Side chain changes in a minibinder for ribosomal protein uL22

The surface this binder covers is rich in positive charge. It takes in a helix, where lysine and arginine sit beside exposed hydrophobic side chains, and a neighboring stretch of strands and loops with more basic residues. It belongs to large ribosomal subunit protein uL22 from Alkaliphilus metalliredigens. All structures and binding outcomes here are computed, and none has been checked by experiment.

The target sequence: MEARAIAKFVRIAPRKVKIVVDLVRGKQVDEALAILKHTPKGASPVVIKLIQSAVANAENNHEMDREQLFVSEVYANQGPTMKRFRPRAMGRATTIRKRTSHIGIVVKEK

The starting minibinder, 91 residues long: PDEDLSSEERYRRQYEFDQLAREMLREIKEFHREFVLGGGGESPAAGFDIDDYSEDDYDDAEDFNEFFNNLAALMSPEEAAAFRRMLRRFQ

Co-folded model of the target and the binder:
Amino acid sequence: MEARAIAKFVRIAPRKVKIVVDLVRGKQVDEALAILKHTPKGASPVVIKLIQSAVANAENNHEMDREQLFVSEVYANQGPTMKRFRPRAMGRATTIRKRTSHIGIVVKEK
Amino acid sequence: PDEDLSSEERYRRQYEFDQLAREMLREIKEFHREFVLGGGGESPAAGFDIDDYSEDDYDDAEDFNEFFNNLAALMSPEEAAAFRRMLRRFQ
């Protein structure tokens, strides 16, 4: 009895996402949302949307009780490294990398 | 390894890295504006979109150092020397 949500290709490095998701692992979903609202990290809005999506899935697809929902699993996996740069006038390319993440959440009733 | 650290210590270390990286990025963006763009606009690095980058793009200091080295590689030798002198303030 669980519901899931996933965000792929998030433009935030995995270790930075991991610190944020560690704050909410095991929390009731409304408590988790409150924690994230007061966490000034780039990953916080993304994880908020993930929790909201998982809760909607739980309520709509499984008729779960929101008040009983908690974050049973949350993870950040390394996504593809994005390569960004195009020299305007040089004819020579230099690769400058950005990391991405795949973030998943699972909610369950207590 | 990070696995042996408490959650509080991992958060503190990331907070410290983020503060330093944010400060360094501010200085890099100012250097780019004043030295690269302000130097007559002919720098090899002038076409690089420095504003698209933040501390969120990088996991740790090693990751961020790769960014610095690749950015310096876009610069002339004179620009790169000035750039590295500016960055020494953070080491």

The binder's first helix lies against the target helix carrying Lys16, Ile19, Asp22 and Leu23. A long, acidic binder loop runs past the target's Arg15, Lys98 and Arg99, and the binder's second helix covers the strand around Ile96. Each candidate is made from the best design so far and compared with it.

The first candidate is Phe67Met, in the binder's second helix. By the model's reckoning, it is a weaker binder than the starting design. Phe67 rests against the target's Ile96, and with methionine there the binder cannot be placed reliably. A flexible chain probably covers the branched isoleucine less well than a broad, rigid ring does. Phenylalanine stays.

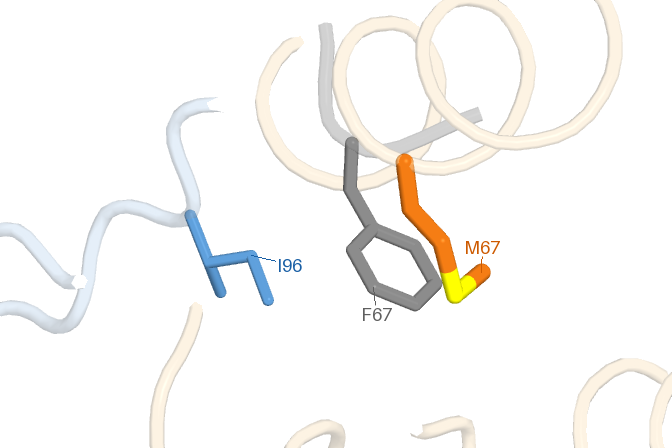
Phe67Met beside the target's Ile96, with the old side chain in gray, the new one in orange and the target in blue. Dashes in these pictures mark polar contacts in a single prediction; a bond that most other predictions lack is treated as absent in the text.

Next come Gln14Met in the first helix, Glu55Pro in the loop and Asn70Asp in the second helix. For this variant, predicted affinity stays about level. Met14 keeps glutamine's contacts with the target's Lys16 and Ile19 and adds Lys41, while Pro55 preserves a backbone hydrogen bond to Lys16. Asp70 trades a hydrogen bond to the target's Thr95 backbone for a salt bridge with Arg97. Gains and losses may cancel, and none of the changes is kept.

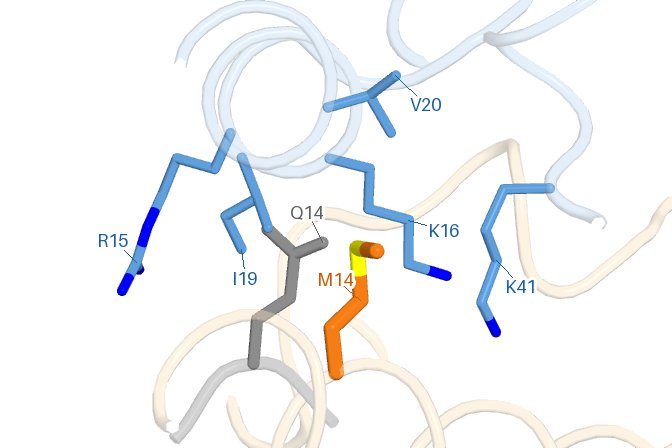
Gln14Met with the target's Lys16, Ile19 and Lys41.

Asp59Pro, in the binder's loop, is predicted to weaken binding. The aspartate lies against the target's Arg15, hydrogen bonds to its backbone and forms a salt bridge with Arg99. Proline can supply neither polar interaction and also restricts the loop's shape, which may be why the variant has no well-defined position on the target. The change is dropped.

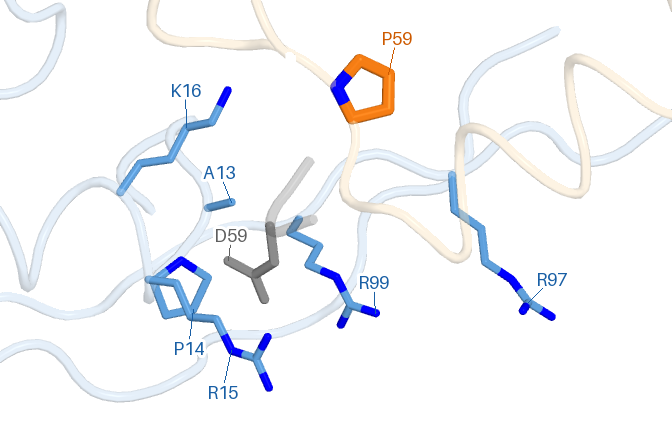
Asp59Pro, overlaid on the earlier design's pose, near the target's Arg15 and Arg99.

According to the prediction, Ser7Pro makes the binder better at holding the target. Ser7, near the beginning of the first helix, has no consistent partner, whereas proline sits against the target's Asp22 and Leu23. The binder's Glu8 also reaches Leu23, though its Pro44 loses touch with the target's Met90. Proline is often comfortable in a helix's first turn, and here it likely adds useful nonpolar surface. This becomes the best design so far.

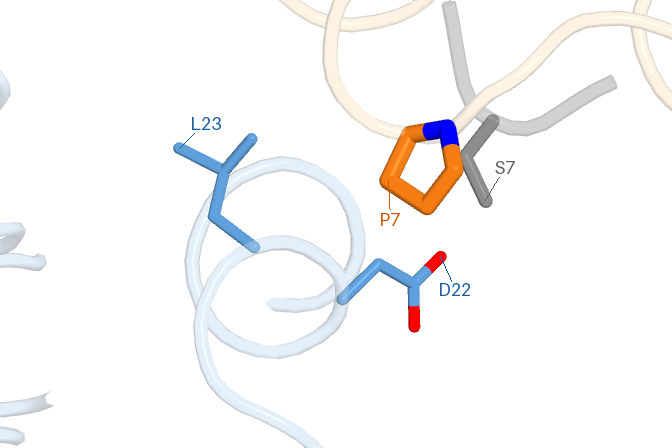
Ser7Pro with the target's Asp22 and Leu23.

In the variant combining Gly47Ser and Asp59Leu in the loop with Glu66Arg in the second helix, the binder's modelled hold is far weaker. No dependable bound arrangement emerges. Gly47 only grazes the target's Phe85 and Arg88, but Asp59 and Glu66 pair with its Arg99 and Arg97. Removing one negative charge and reversing another plausibly suits this basic patch badly, although the blame cannot be divided among the changes. All are discarded.

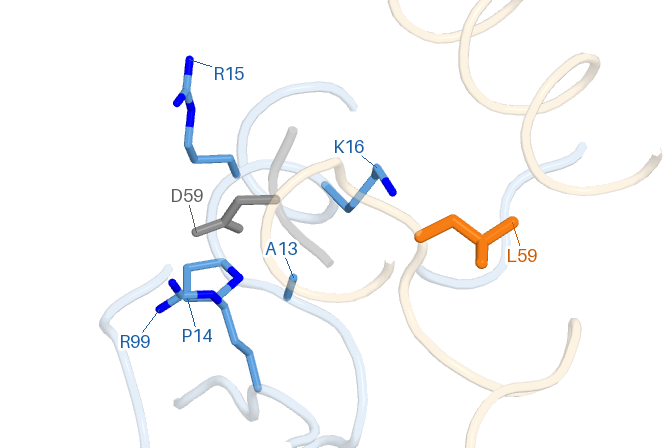
Asp59Leu, superimposed on the earlier design's pose, with the target's Arg15, Lys16 and Arg99.

Once Glu8Asp is made in the first helix, the binder is expected to grip more loosely than the best design so far. Glutamate lies against the target's Leu23, while aspartate hardly reaches it. The charge is the same, so the likely cost is the shorter side chain, perhaps along with aspartate's lower preference for helices. Glu8 remains.

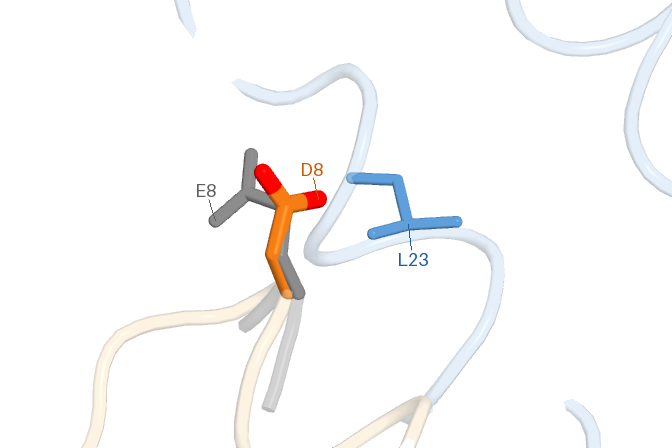
Glu8Asp next to the target's Leu23.

Tyr11Gln, a turn further along that helix, gives a far weaker binder by the model's reckoning. The tyrosine spreads across the target's Ile19, Leu23, Thr39 and Lys41, spanning the target's helix and an adjacent loop. With glutamine, the binder's placement becomes uncertain. A smaller, polar side chain presumably cannot fill this largely nonpolar site, and tyrosine is retained.

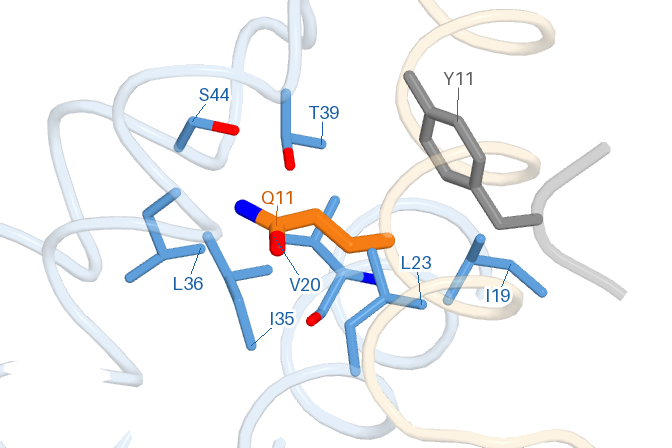
Tyr11Gln, laid onto the earlier design's pose, among the target's Ile19, Val20, Leu23 and Thr39.

For the Arg10Pro variant, computed affinity falls. Arg10, also in the first helix, forms a salt bridge with the target's Asp22, and the proline version finds no convincing fit. Besides removing the charge, proline at this deeper position may disturb the helix's backbone hydrogen bonds in a way it does not at position 7. Arginine stays.

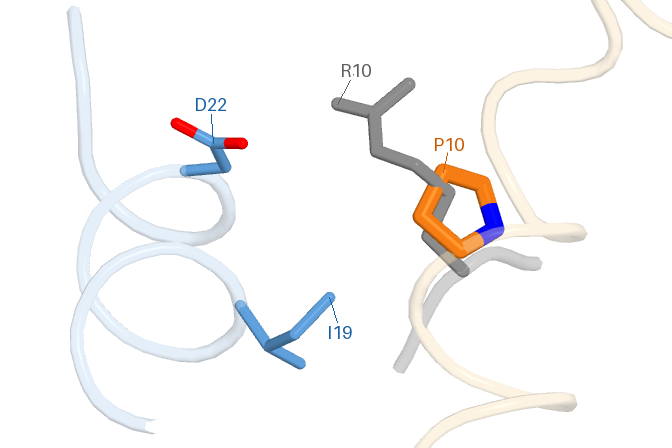
Arg10Pro, overlaid on the earlier design's pose, with the target's Ile19 and Asp22.

Phe48Met, in the binder's loop, greatly weakens predicted binding. The ring nestles against the target's Phe85 and Ile96, and the methionine variant yields no trustworthy complex. A long, flexible side chain may support this part of the loop poorly, though one substitution cannot show that a ring is required. The change is set aside.

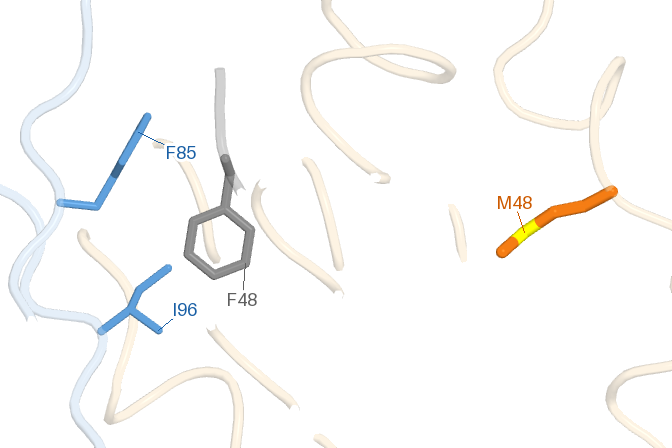
Phe48Met, placed on the earlier design's pose, beside the target's Phe85 and Ile96.

According to the prediction, Asp56Trp makes the binder much worse at holding the target. This loop aspartate touches the target's Ile12, and its backbone hydrogen bonds to the backbone of Ala13. With tryptophan, it is unclear where the binder sits. The two chains run close together here, so there is probably little room for so large a ring, and the lost negative charge may matter too. Aspartate is kept.

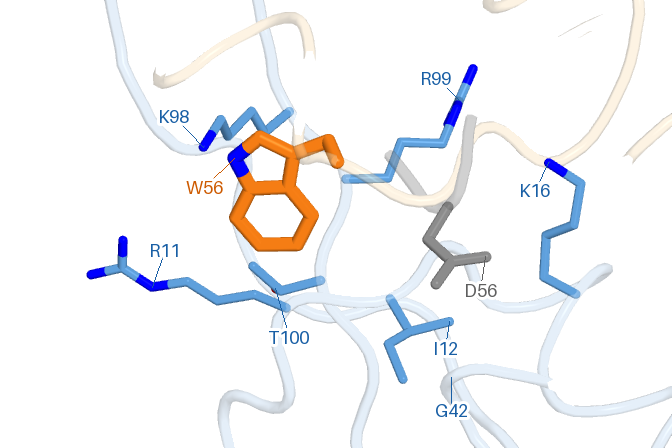
Asp56Trp, superimposed on the earlier design's pose, near the target's Arg11, Ile12, Lys16 and Lys98.

With Gln14Met on its own, the binder's modelled hold on the target is stronger. Methionine again touches the target's Lys16 and Ile19 and extends to Lys41. It probably matches isoleucine and the hydrocarbon stem of lysine better than a polar amide does. The gain comes despite the binder's Arg22 approaching the like-charged Lys41, its Glu8 leaving Leu23, and its Asp57 and Tyr58 losing hydrogen bonds to the target's backbone. Met14 is carried forward with Pro7. Its earlier appearance in a level candidate shows how a change can fare differently in other company.

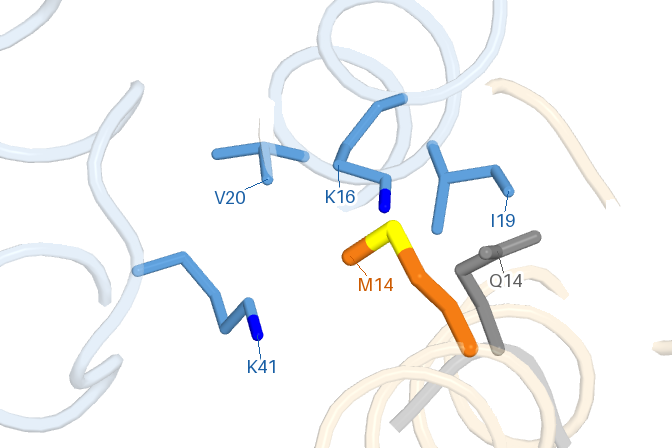
Gln14Met with the target's Lys16, Ile19, Val20 and Lys41.

Once Tyr53Gln is made in the loop, the binder is expected to grip far more loosely than the best design so far. Tyrosine lies across the target's Ile96 and Lys98, and the glutamine variant settles into no reliable position. The ring likely offers these side chains a flat, nonpolar face that an amide cannot replace. Tyr53 remains.

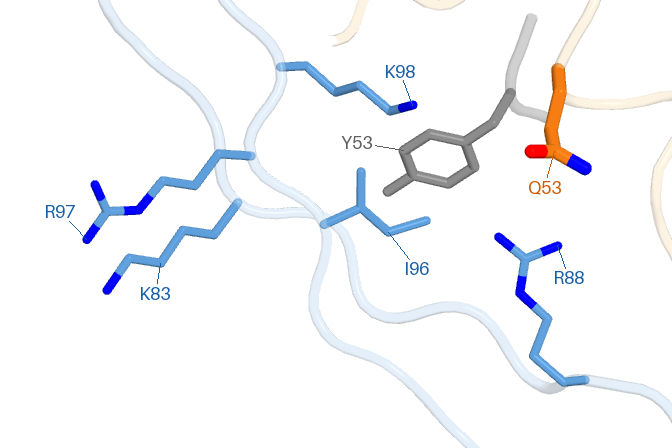
Tyr53Gln beside the target's Ile96, Arg97 and Lys98.

The next candidate combines Phe48Val, Glu55Val and Asp57Glu, all in the loop. By the model's reckoning, it is a stronger binder than the best design so far. The longer Glu57 keeps the salt bridge to the target's Lys98, reaches Arg11 and restores the backbone hydrogen bond with Arg99. Val55 holds on to Lys16 through its backbone, just as glutamate does. Val48 gives up the target's Phe85 and only brushes Ile96, so a ring is not essential in this setting. The contacts do not explain why valine is tolerated where methionine is not.

Elsewhere, the binder's Glu8 returns to the target's Leu23, its Tyr11 reaches Val20 and its Tyr58 regains a hydrogen bond to the Arg97 backbone, while the first helix loses contacts with Lys41. No single change can take the credit, and all three are carried forward.

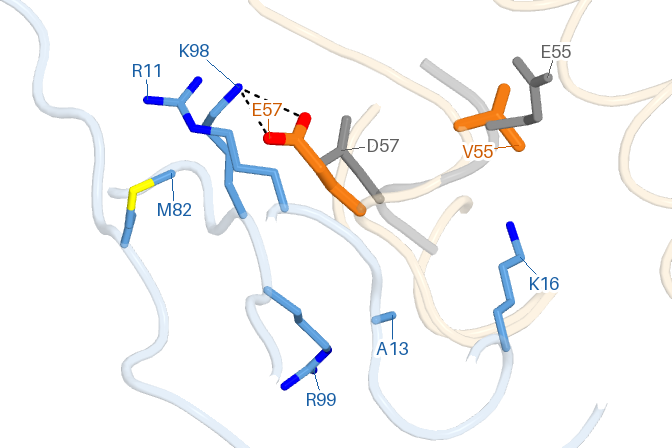
Asp57Glu and Glu55Val with the target's Arg11, Lys16, Lys98 and Arg99.

For the variant with Tyr53Leu in the loop and Phe68Ile and Asn70Asp in the second helix, predicted affinity falls. Leu53 still touches the target's Lys98 but no longer covers Ile96, and Asp70 loses the hydrogen bond to the Thr95 backbone. Position 68 has no consistent target partner before or after. The binder's Val48 moves onto Ile96, but its Glu57 loses the salt bridge to Lys98. The result fits a preference for a ring at position 53 without isolating it, and the changes are dropped.

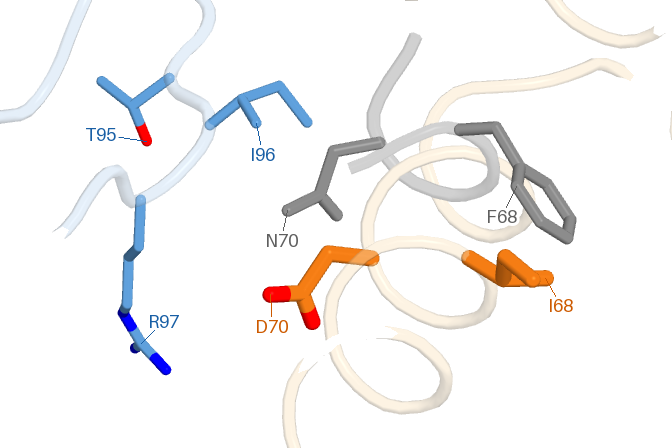
Asn70Asp and Phe68Ile with the target's Thr95, Ile96 and Arg97.

Pro44Glu, in the binder's loop, leaves computed binding about as it is. The proline has no lasting contact with the target at this stage, and glutamate forms a salt bridge with its Arg88. A charge pair between two loops may barely repay the cost of shedding water and holding flexible side chains still. Proline stays.

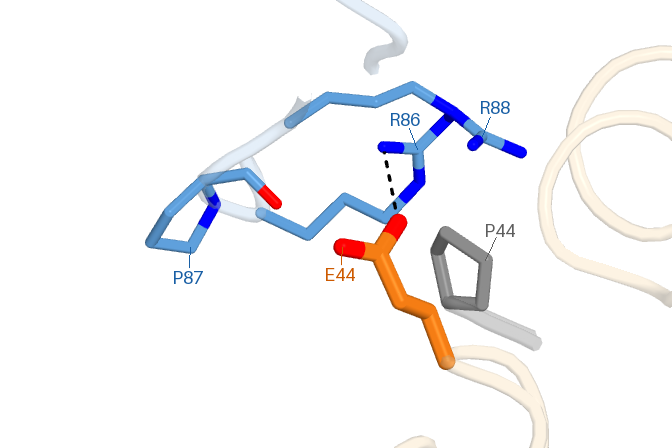
Pro44Glu near the target's Arg86, Pro87 and Arg88.

According to the prediction, Pro44Glu together with Tyr58Phe and Asp59Ala, all in the loop, makes the binder worse at holding the target. This time Glu44 rests on the target's Pro87. Phe58 keeps its backbone hydrogen bond to Lys16, but it has no hydroxyl to offer the Arg97 backbone and no longer lies against that residue. Ala59 loses both the hydrogen bond to the Arg15 backbone and the salt bridge with Arg99. Since Pro44Glu alone is neutral, the lost polar contacts are the likelier cause. None of the changes is kept.

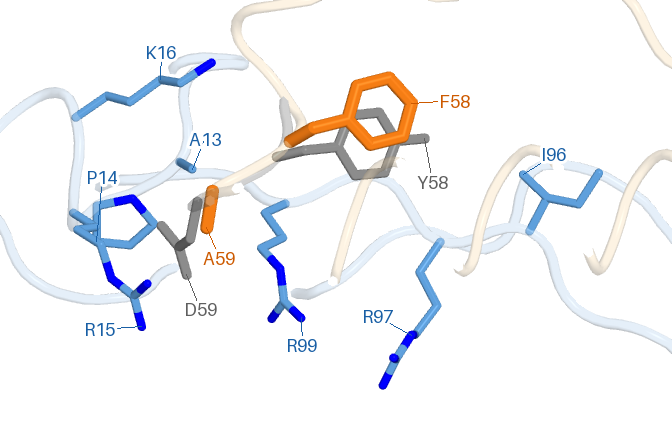
Asp59Ala and Tyr58Phe with the target's Arg15, Lys16, Arg97 and Arg99.

In the Met14Trp variant, the binder's predicted hold is far weaker. Tryptophan in the first helix keeps the contacts with the target's Lys16 and Ile19 and adds Lys41 and Gly42, and the binder's Pro7 and Tyr15 gain contacts too. However, its Tyr11 leaves the target's Val20 and its Asp18 loses the salt bridge with Lys16. The bulky ring may push the helix out of its preferred position, so that it touches more of the target but fits less well. Methionine is retained.

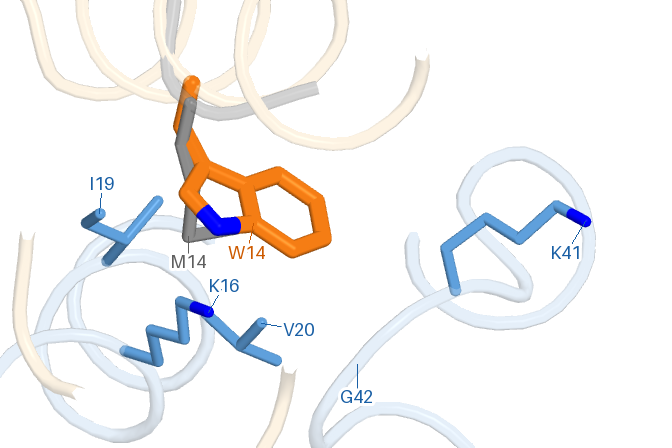
Met14Trp among the target's Lys16, Ile19, Lys41 and Gly42.

The best design overall carries Ser7Pro, Gln14Met, Phe48Val, Glu55Val and Asp57Glu, and it is predicted to bind far better than the starting design.

Its sequence: PDEDLSPEERYRRMYEFDQLAREMLREIKEFHREFVLGGGGESPAAGVDIDDYSVDEYDDAEDFNEFFNNLAALMSPEEAAAFRRMLRRFQ

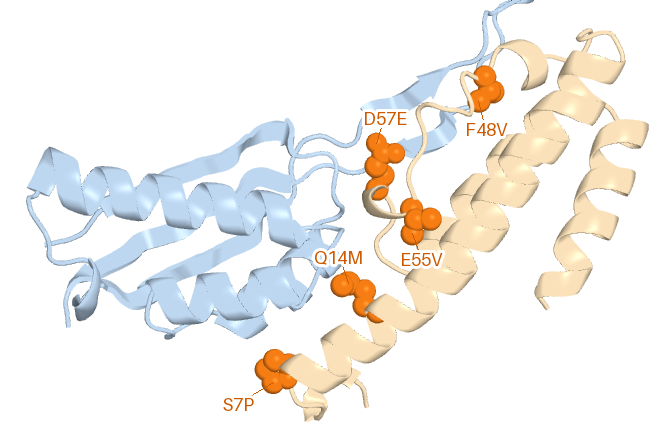
The whole final complex, with the target in pale blue, the binder in pale orange and the side chains that differ from the start as orange spheres.

Against the target's helix, the predictions favor nonpolar surface of a suitable size: proline at binder position 7, tyrosine at 11 and methionine at 14. Around them, Glu8 reaches the target's Leu23, and Arg10 and Asp18 pair with its Asp22 and Lys16. Over the target's Ile96, they favor the aromatic rings of the binder's Tyr53 and Phe67. Along the basic stretch from the target's Arg11 to Lys16 and from Arg97 to Arg99, they favor an acidic binder loop that also hydrogen bonds to the target's backbone, with Asp56, Glu57, Tyr58 and Asp59, backed by Glu66 in the second helix. Binder positions 44 and 55 appear more forgiving.

The predictions argue against removing or reversing the acidic charges that face the target's Arg97 and Arg99, and against trading the binder's rings at 11, 53 or 67 for flexible chains. They also disfavor a shorter acid at 8, proline within the helix at 10, methionine at 48, and the bulk of tryptophan at 14 or 56.